Side-chain swaps in a minibinder against a mycobacterial Ig-like domain-containing protein

Target sequence: MMLSRASAGFVAAFAITALAAPEPTAHADGLEFFQTPSGNIGCGIGPMEGSAFAGCEIREHSYPLPPRPSPCMGAWGSRISMHQGAPAQMTCHSDTILGTGYPVLQYGQSRSFNSITCESQESGITCTDHSTGHYFRLSRDAYELH

Starting binder sequence: KKELIKKIIELIKEIFEEVKKNNGGKDDVSEESIEKFLEFIEKELEKLSEKQLEKMIKKLKKLREYFKEHKFNPKQFMFVIGQLVPKMLQKQKY

Co-folded model of the target and the binder:
């Protein structure tokens, strides 16, 4: 007897392929992690409690460090973050968002969430909150907090 | 104040385990890394007032549901948690 035809087997295999959409482990819904082409800078951008934030971490840098705040018991000098509506700040941290599995934001490309846009350039990462004009810039040689 | 901080740390631990489970156990955060992170967060929480610590509990309960809905992985969870204290201190000033 013929099993043939558009059997459920064909549809199931096709449906499995369609339903097995990629599950990138580097992404949460709404929160996006990315890195620069060299991998020296990793960033996250996305929602937080009905607003947005962006933060970047750098692996290697040569810029002078701002004074460590006395209460900082973690890493200092390598992470800058900005919450929508507020100035950018250097942040004490104990975790890392640097990793090899994140999508590369090629030079000239950008990622946005709400009013925040991060742009990758050979000169570094710039993240701007267009609703306020606050921004930060991060590169091996320099940082800017605004 | 100590009791509020302990409560917050316990809540963060509970949410972390939920995030791991929802991520199918796929994560690259070692037990040592999360333990160091929680010690760091505990010290950061000391910067907050009792009123801010109570607000933190409310924020974490809302974020708990958000993490479930958006299927955060452990690194994304830690990144978000690590931003909460700096955010609260920045807003407290004015």
């Amino acid at each position: 007897m013929m099993l043939s035809r558009a059997s459920a087997g064909f549809v199931a295999a096709f449906a499995i392929t369609a339903l097995a959409a990629p599950e990138p482990t580097a992404h949460a819904d709404g929160l996006e992690f990315f890195q620069t082409p060299s991998g020296n800078i990793g960033c996250g951008i996305g929602p937080m409690e009905g607003s947005a934030f962006a933060g970047c971490e750098i692996r290697e840098h040569s810029y002078p460090l701002p004074p460590r705040p006395s209460p900082c018991m973690g890493a200092w000098g390598s992470r800058i973050s900005m919450h929508q509506g507020a100035p950018a700040q250097m942040t004490c941290h104990s975790d890392t968002i640097l990793g090899t599995g994140y999508p590369v934001l090629q030079y000239g490309q950008s990622r946005s969430f709400n009013s925040i846009t991060c742009e990758s350039q050979e000169s570094g990462i710039t993240c701007t909150d267009h609703s306020t004009g606050h921004y930060f810039r991060l590169s091996r040689d320099a940082y800017e907090l605004h | 104040k100590k009791e509020l901080i302990k409560k917050i740390i316990e809540l963060i631990k509970e949410i972390f385990e939920e995030v791991k489970k929802n991520n199918g156990g796929k994560d690259d955060v070692s037990e040592e890394s999360i333990e160091k992170f929680l010690e760091f967060i505990e010290k950061e929480l000391e910067k907050l007032s009792e009123k801010q610590l109570e607000k933190m509990i409310k924020k974490l309960k809302k974020l708990r549901e958000y993490f479930k809905e958006h299927k955060f992985n452990p690194k994304q969870f830690m990144f978000v948690i690590g931003q909460l204290v700096p955010k609260m201190l920045q807003k407290q000033k004015y």

The site on this Mycobacterium Ig-like domain-containing protein spans strands and neighbouring loops. Helix 4 of the 94-residue binder lies across the strands, near target Phe33, Met48, Phe53, Ser81 and His83. Helix 2 meets target loops around Gly74 and Asp95, and helix 3 reaches target Glu49. All structures and outcomes here are model predictions, with no experimental test behind them. Each trial alters the working design, the best binder so far, and is compared with it.

Trial 1. F40Y/Y66K is predicted to destabilize the complex. In helix 2, Tyr40 keeps the phenylalanine's contacts with target Gly74 and Cys92 to Ser94, adds Met73 and hydrogen-bonds to the Cys92 backbone. In helix 3, Lys66 loses the tyrosine's faint contact with the target. The new bond brings no net benefit, but neither swap can be singled out, and both are dropped.

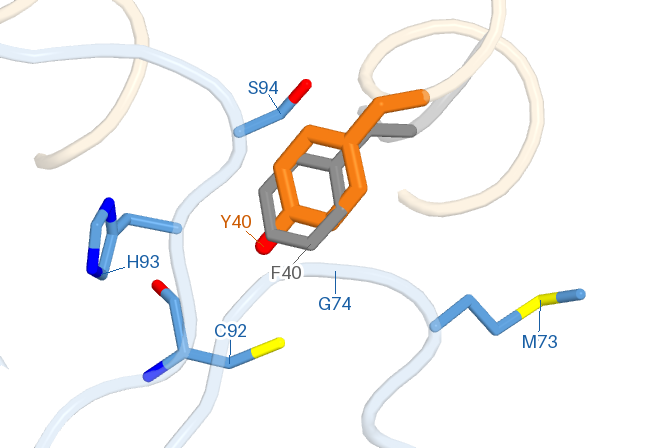
F40Y beside target Met73, Gly74, Cys92, His93 and Ser94, with the old side chain gray, the new one orange and target residues blue. Throughout, dashed lines are the polar contacts of just the one model drawn; the text goes by what most predictions agree on, which may be fewer bonds.

Trial 2. With K71G, predicted affinity is essentially unchanged. Neither lysine nor glycine at this binder loop position steadily touches the target, which probably explains the tolerance. Lys71 stays.

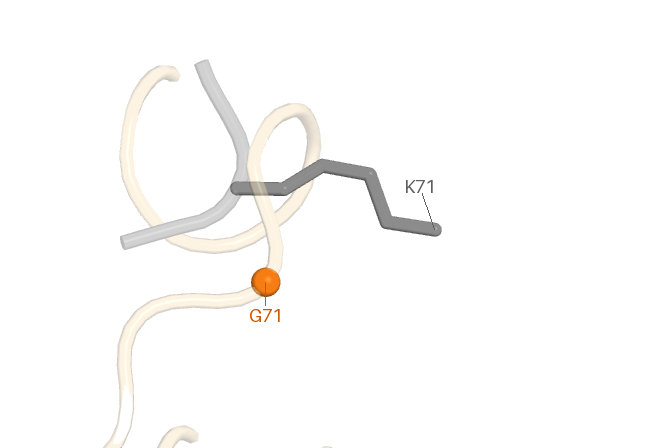
K71G, with no target residue near enough to draw.

Trial 3. The predicted effect of K87L is positive. Lys87 of helix 4 rests against target His83; leucine keeps that contact and also meets target Glu49. A compact nonpolar side chain may fit here without the cost of partly burying a charge. Leu87 enters the working design.

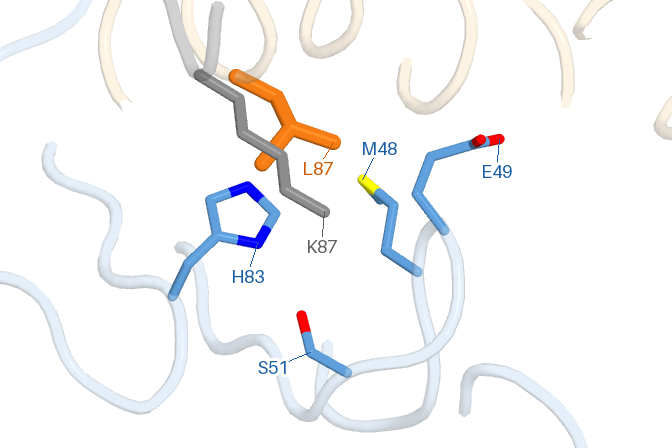
K87L with target Met48, Glu49, Ser51 and His83.

Trial 4. Predicted affinity is lower with Q83G. Gln83 of helix 4 lies against target Met48 and Phe53 and hydrogen-bonds to Ser81, whereas glycine only grazes Met48 and His83. Lost packing and glycine's low helix propensity may both matter in this background. The swap is discarded.

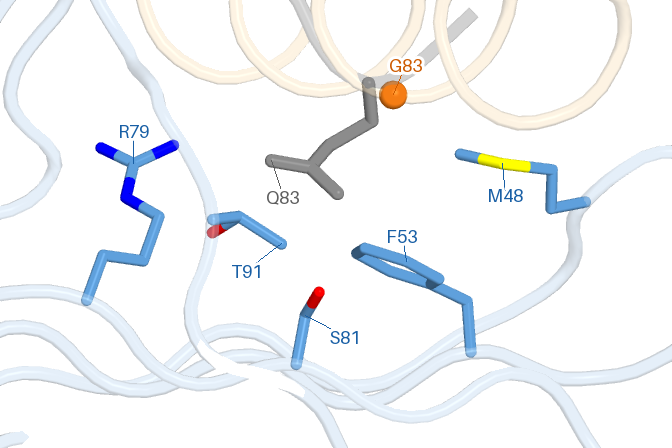
Q83G with target Met48, Phe53, Arg79, Ser81 and Thr91.

Trial 5. P86M is predicted to stabilize the complex. Pro86 only brushes target Gln89 and Thr91, while the longer methionine settles against Thr91. It also restores a backbone NH within helix 4. These gains apparently outweigh the loss of hydrogen bonds from binder Gln83 and Gln90, and Met86 is carried forward.

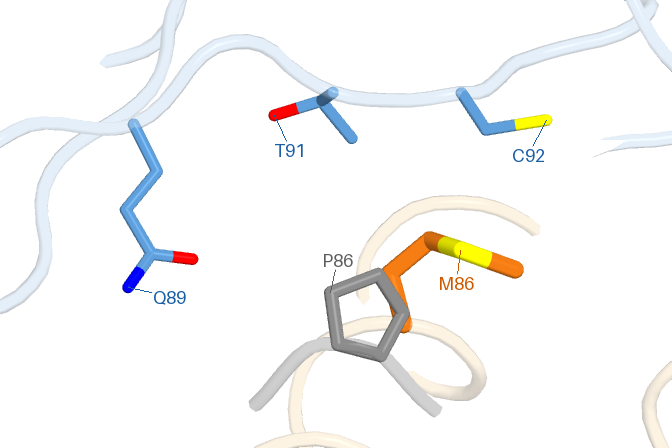
P86M with target Gln89, Thr91 and Cys92.

Trial 6. For Q83M/K91D, predicted affinity is higher. Gln83, by now hydrogen-bonded to target Arg79, gives way to a methionine that contacts target Phe53, Ser81 and His83 and forms a backbone hydrogen bond with His83. Further along helix 4, Asp91 loses the lysine's marginal contact with target Glu49. Better packing at position 83 is plausible, but so is relief from a lysine-rich binder's excess positive charge. Both swaps are kept.

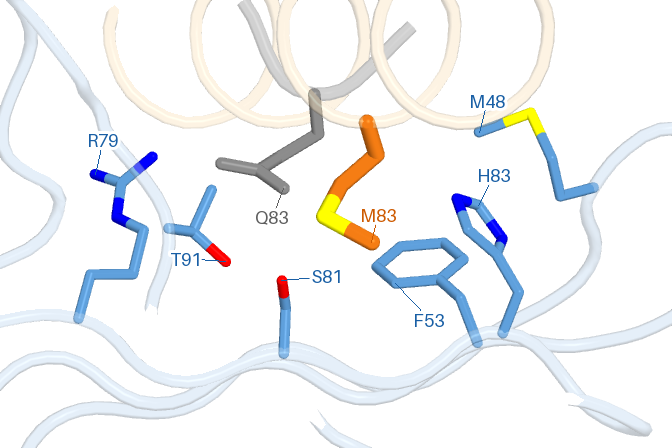
Q83M with target Met48, Phe53, Arg79, Ser81, His83 and Thr91.

Trial 7. Q76E/M83G has a strongly negative predicted effect. In helix 4, Glu76 retains contact with target Phe33 and Tyr102 and gains a hydrogen bond to Tyr102. Gly83 keeps the backbone bond to target His83 but none of the methionine's packing. That loss may contribute in this background, though the trial cannot separate the swaps. Neither is retained.

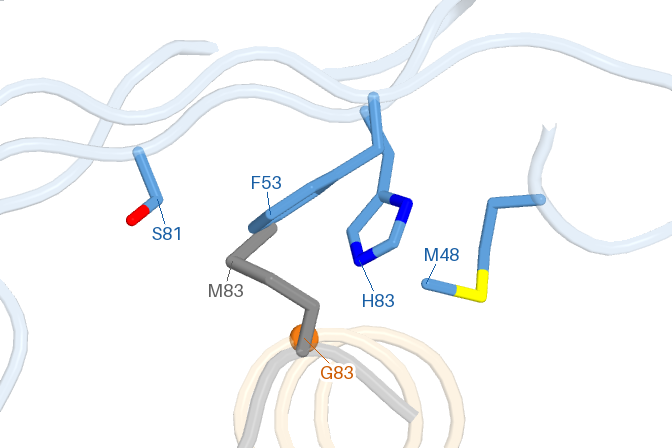
M83G with target Met48, Phe53, Ser81 and His83.

Trial 8. Predicted affinity is much lower for K36Y/Q76M/M83L. Tyr36 in helix 2 leans on target Ser94, which lysine scarcely reached, and hydrogen-bonds to the Met73 backbone. Met76 keeps glutamine's partners. Leu83 contacts target Met48 and Phe53 but loses Ser81 and His83, as does binder Met86. The binder also shifts on the target, obscuring which swap is responsible, and all are dropped.

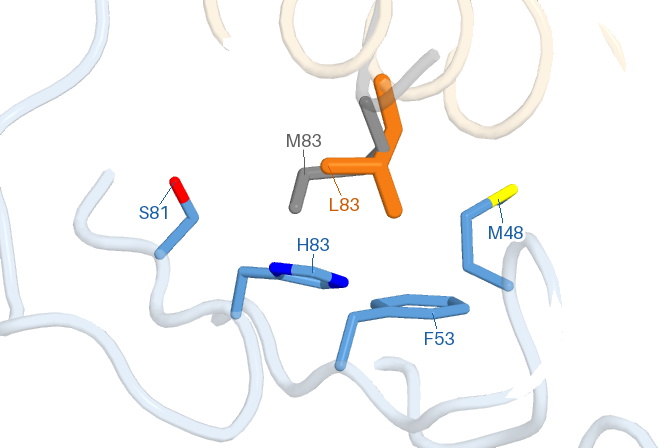
M83L with target Met48, Phe53, Ser81 and His83.

Trial 9. F37L is predicted to destabilize the complex severely. Phe37 of helix 2 lies against target Asp95, which leucine hardly reaches. Binder Met78 also loses Asp95, and binder Phe40 loses target Gly74. A broad aromatic ring seems necessary to seat this part of the binder against the loop, so Phe37 stays.

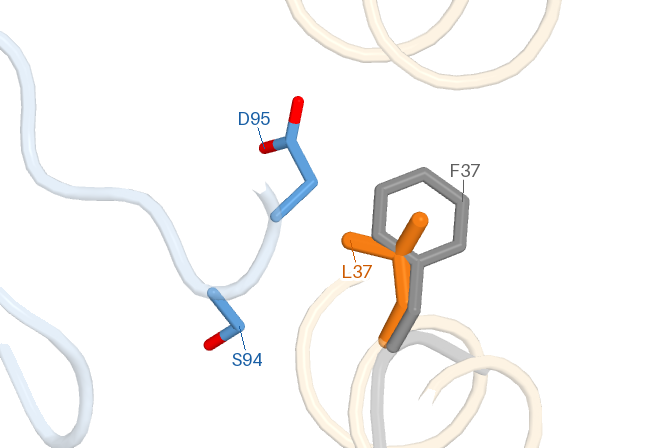
F37L with target Ser94 and Asp95.

Trial 10. With K59R/F79I, predicted affinity is far lower. Lys59 of helix 3 had formed a salt bridge with target Glu49, and Phe79 of helix 4 had nestled among target Phe33, Phe53, Gly55, Arg79 and Ile97. The variant cannot be placed reliably, so its contacts are unknown. Arginine preserves the charge, making the smaller, branched isoleucine the likelier cause. The pair is rejected.

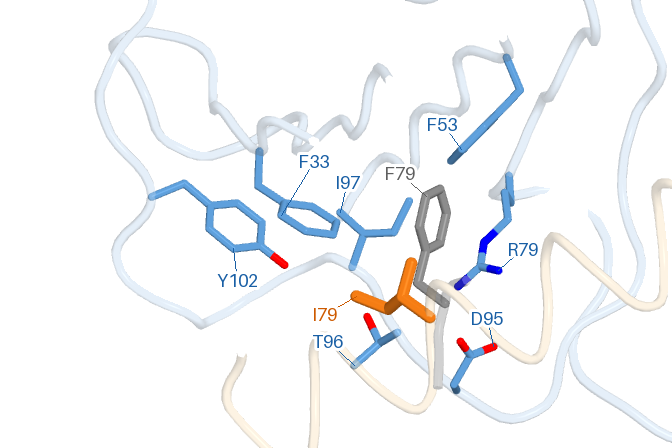
F79I with target Phe33, Phe53, Arg79, Asp95, Thr96, Ile97 and Tyr102.

Trial 11. The predicted effect of E44I/F72M/N73H is negative. Ile44 in helix 2 gives up a faint contact with target Pro71. In the binder loop, Met72 still meets target Leu31, and His73, like asparagine, only skims target Thr100. These small changes do not explain the result, although binder Met83 loses its hold on target His83. The working design stands.

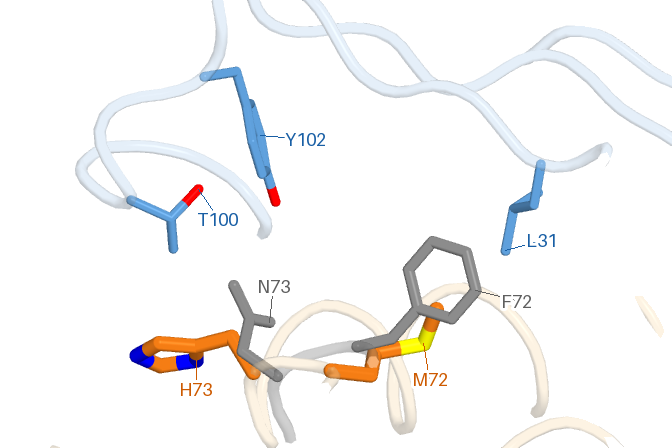
F72M/N73H with target Leu31, Thr100 and Tyr102.

Trial 12. K75S/Q76A leaves predicted affinity about level. In helix 4, Ser75 loses the lysine's contacts with target Thr96 and Thr100 and its hydrogen bond to the Leu98 backbone. Ala76 keeps target Phe33 but no longer reaches Tyr102. These polar side chains appear to contribute little overall. The swaps are not adopted.

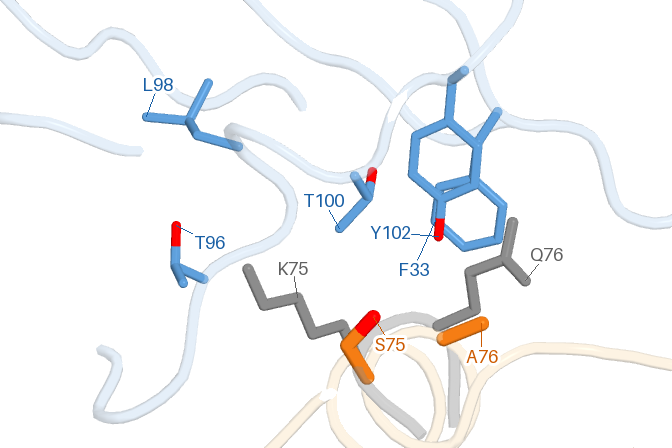
K75S/Q76A with target Phe33, Thr96, Leu98, Thr100 and Tyr102.

Trial 13. K36P/F79I is predicted to destabilize the complex greatly. Again no dependable binding arrangement emerges. Lys36 had only grazed target Ser94, but proline could distort helix 2. The same result for both Ile79 variants suggests that the pocket beside target Phe33 and Phe53 needs the larger ring, although F79I is not tested alone. Both swaps are dropped.

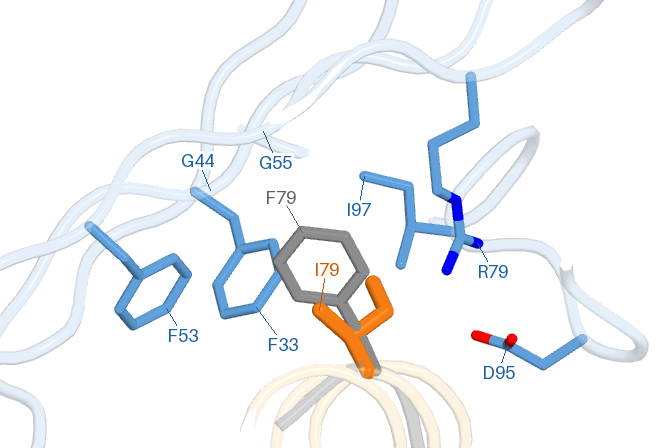
F79I laid onto the earlier design's pose, with target Phe33, Gly44, Phe53, Gly55, Arg79, Asp95 and Ile97.

Trial 14. Predicted affinity is higher with F37Y/K47Q/K59A. Tyr37 preserves the ring against target Asp95 and also contacts Ser94. Gln47 in helix 2, like lysine, barely meets target Pro71. Ala59 still touches target Glu49, while the salt bridge passes to binder Lys62, a helical turn away. The gain cannot be assigned to one swap, and all three join the working design.

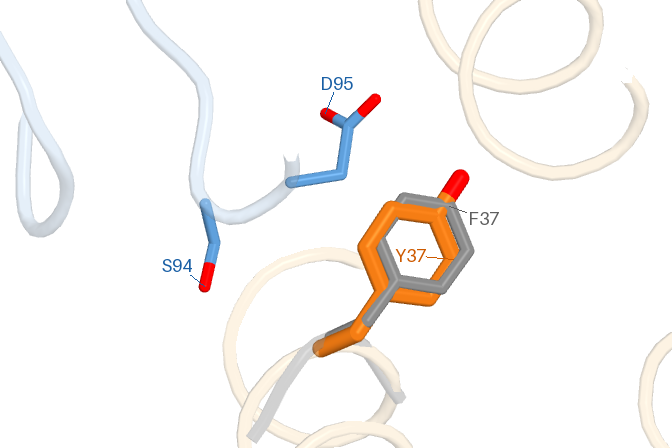
F37Y with target Ser94 and Asp95.

Trial 15. Applied to the updated working design, Q76E/M83G has a roughly neutral predicted effect. As in trial 7, Glu76 hydrogen-bonds to target Tyr102, and Gly83 loses its packing but keeps the backbone bond to target His83. Binder Leu87 now adds its own backbone bond to His83. The contacts do not clearly explain the very different outcome; the cost of this pair appears to depend on the rest of the binder. It is not adopted.

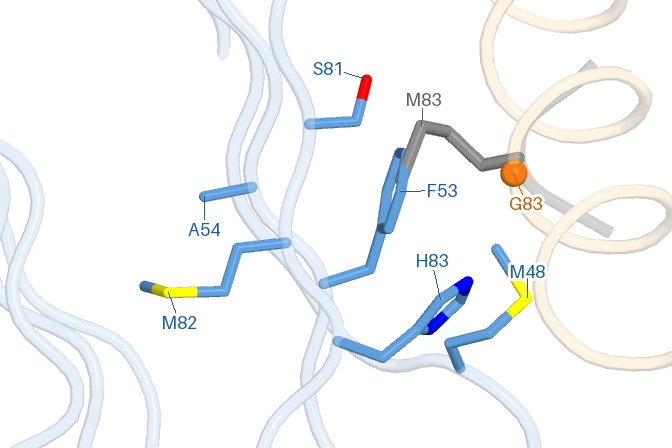
M83G with target Met48, Phe53, Ala54, Ser81, Met82 and His83.

Trial 16. K62R is predicted to leave the complex about as stable as before. Arginine in helix 3 maintains the lysine's salt bridge with target Glu49, suggesting that either positive side chain serves. Lys62 remains.

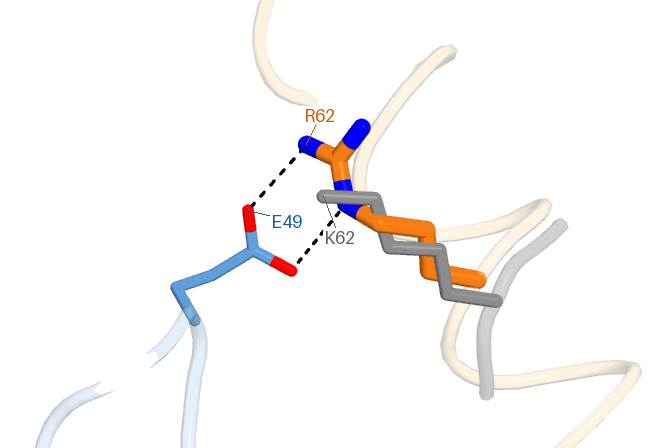
K62R with target Glu49.

Trial 17. For I12V/K75S/Q90L, predicted affinity hardly moves. Position 12 in helix 1 makes no steady target contact with either residue. Ser75 again forfeits the hydrogen bond to the target Leu98 backbone, while Leu90 in helix 4 rests on target His83, which glutamine only brushed. The changes may be minor or may cancel, and none is kept.

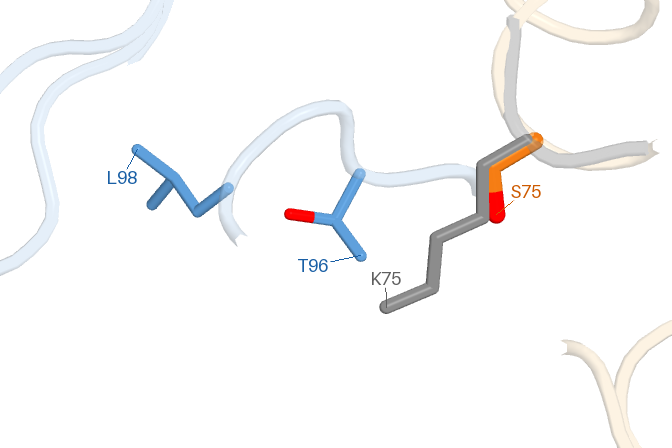
K75S with target Thr96 and Leu98.

Trial 18. Q76E has no appreciable predicted effect. Glutamate keeps glutamine's contacts with target Phe33 and Tyr102 and adds the hydrogen bond to Tyr102. The bond may merely repay the cost of taking the charged group partly out of water. Gln76 stays.

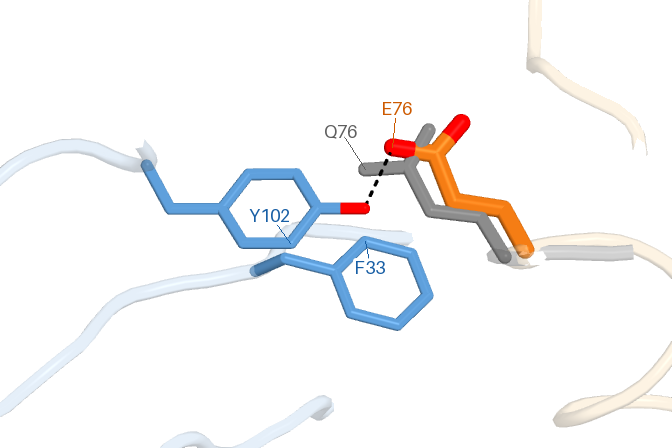
Q76E with target Phe33 and Tyr102.

The best design is that of trial 14, carrying F37Y/K47Q/K59A/Q83M/P86M/K87L/K91D. Its predicted affinity is far higher than that of the starting binder, and its interface is modelled with confidence.

Final binder sequence: KKELIKKIIELIKEIFEEVKKNNGGKDDVSEESIEKYLEFIEKELEQLSEKQLEKMIKALKKLREYFKEHKFNPKQFMFVIGMLVMLMLQDQKY

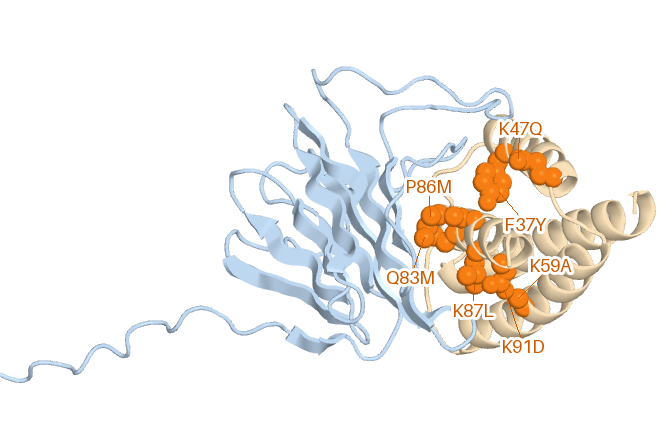
The whole final complex, with the target pale blue, the binder pale orange and side chains that differ from the start as orange spheres.

Against this target, the predictions favor aromatic anchors and a nonpolar face on helix 4. Binder Phe79 fills the pocket lined by target Phe33, Phe53 and Ile97, an aromatic ring at binder position 37 covers target Asp95, and binder Phe40 lies along target Cys92 to Ser94. Binder Met86 and Leu87, near target His83, each raise predicted affinity on their own. Methionine suits binder position 83, beside target Met48 and Phe53, though its importance varies with background. Target Glu49 pairs with either lysine or arginine at binder position 62.

Binder positions 71, 75 and 76 appear tolerant, and an added hydrogen bond need not raise predicted affinity. The predictions disfavor proline at binder position 86 and a smaller aliphatic side chain at position 37 or, on less direct evidence, at position 79. Glycine at position 83 is a risk, with no predicted gain in any variant carrying it.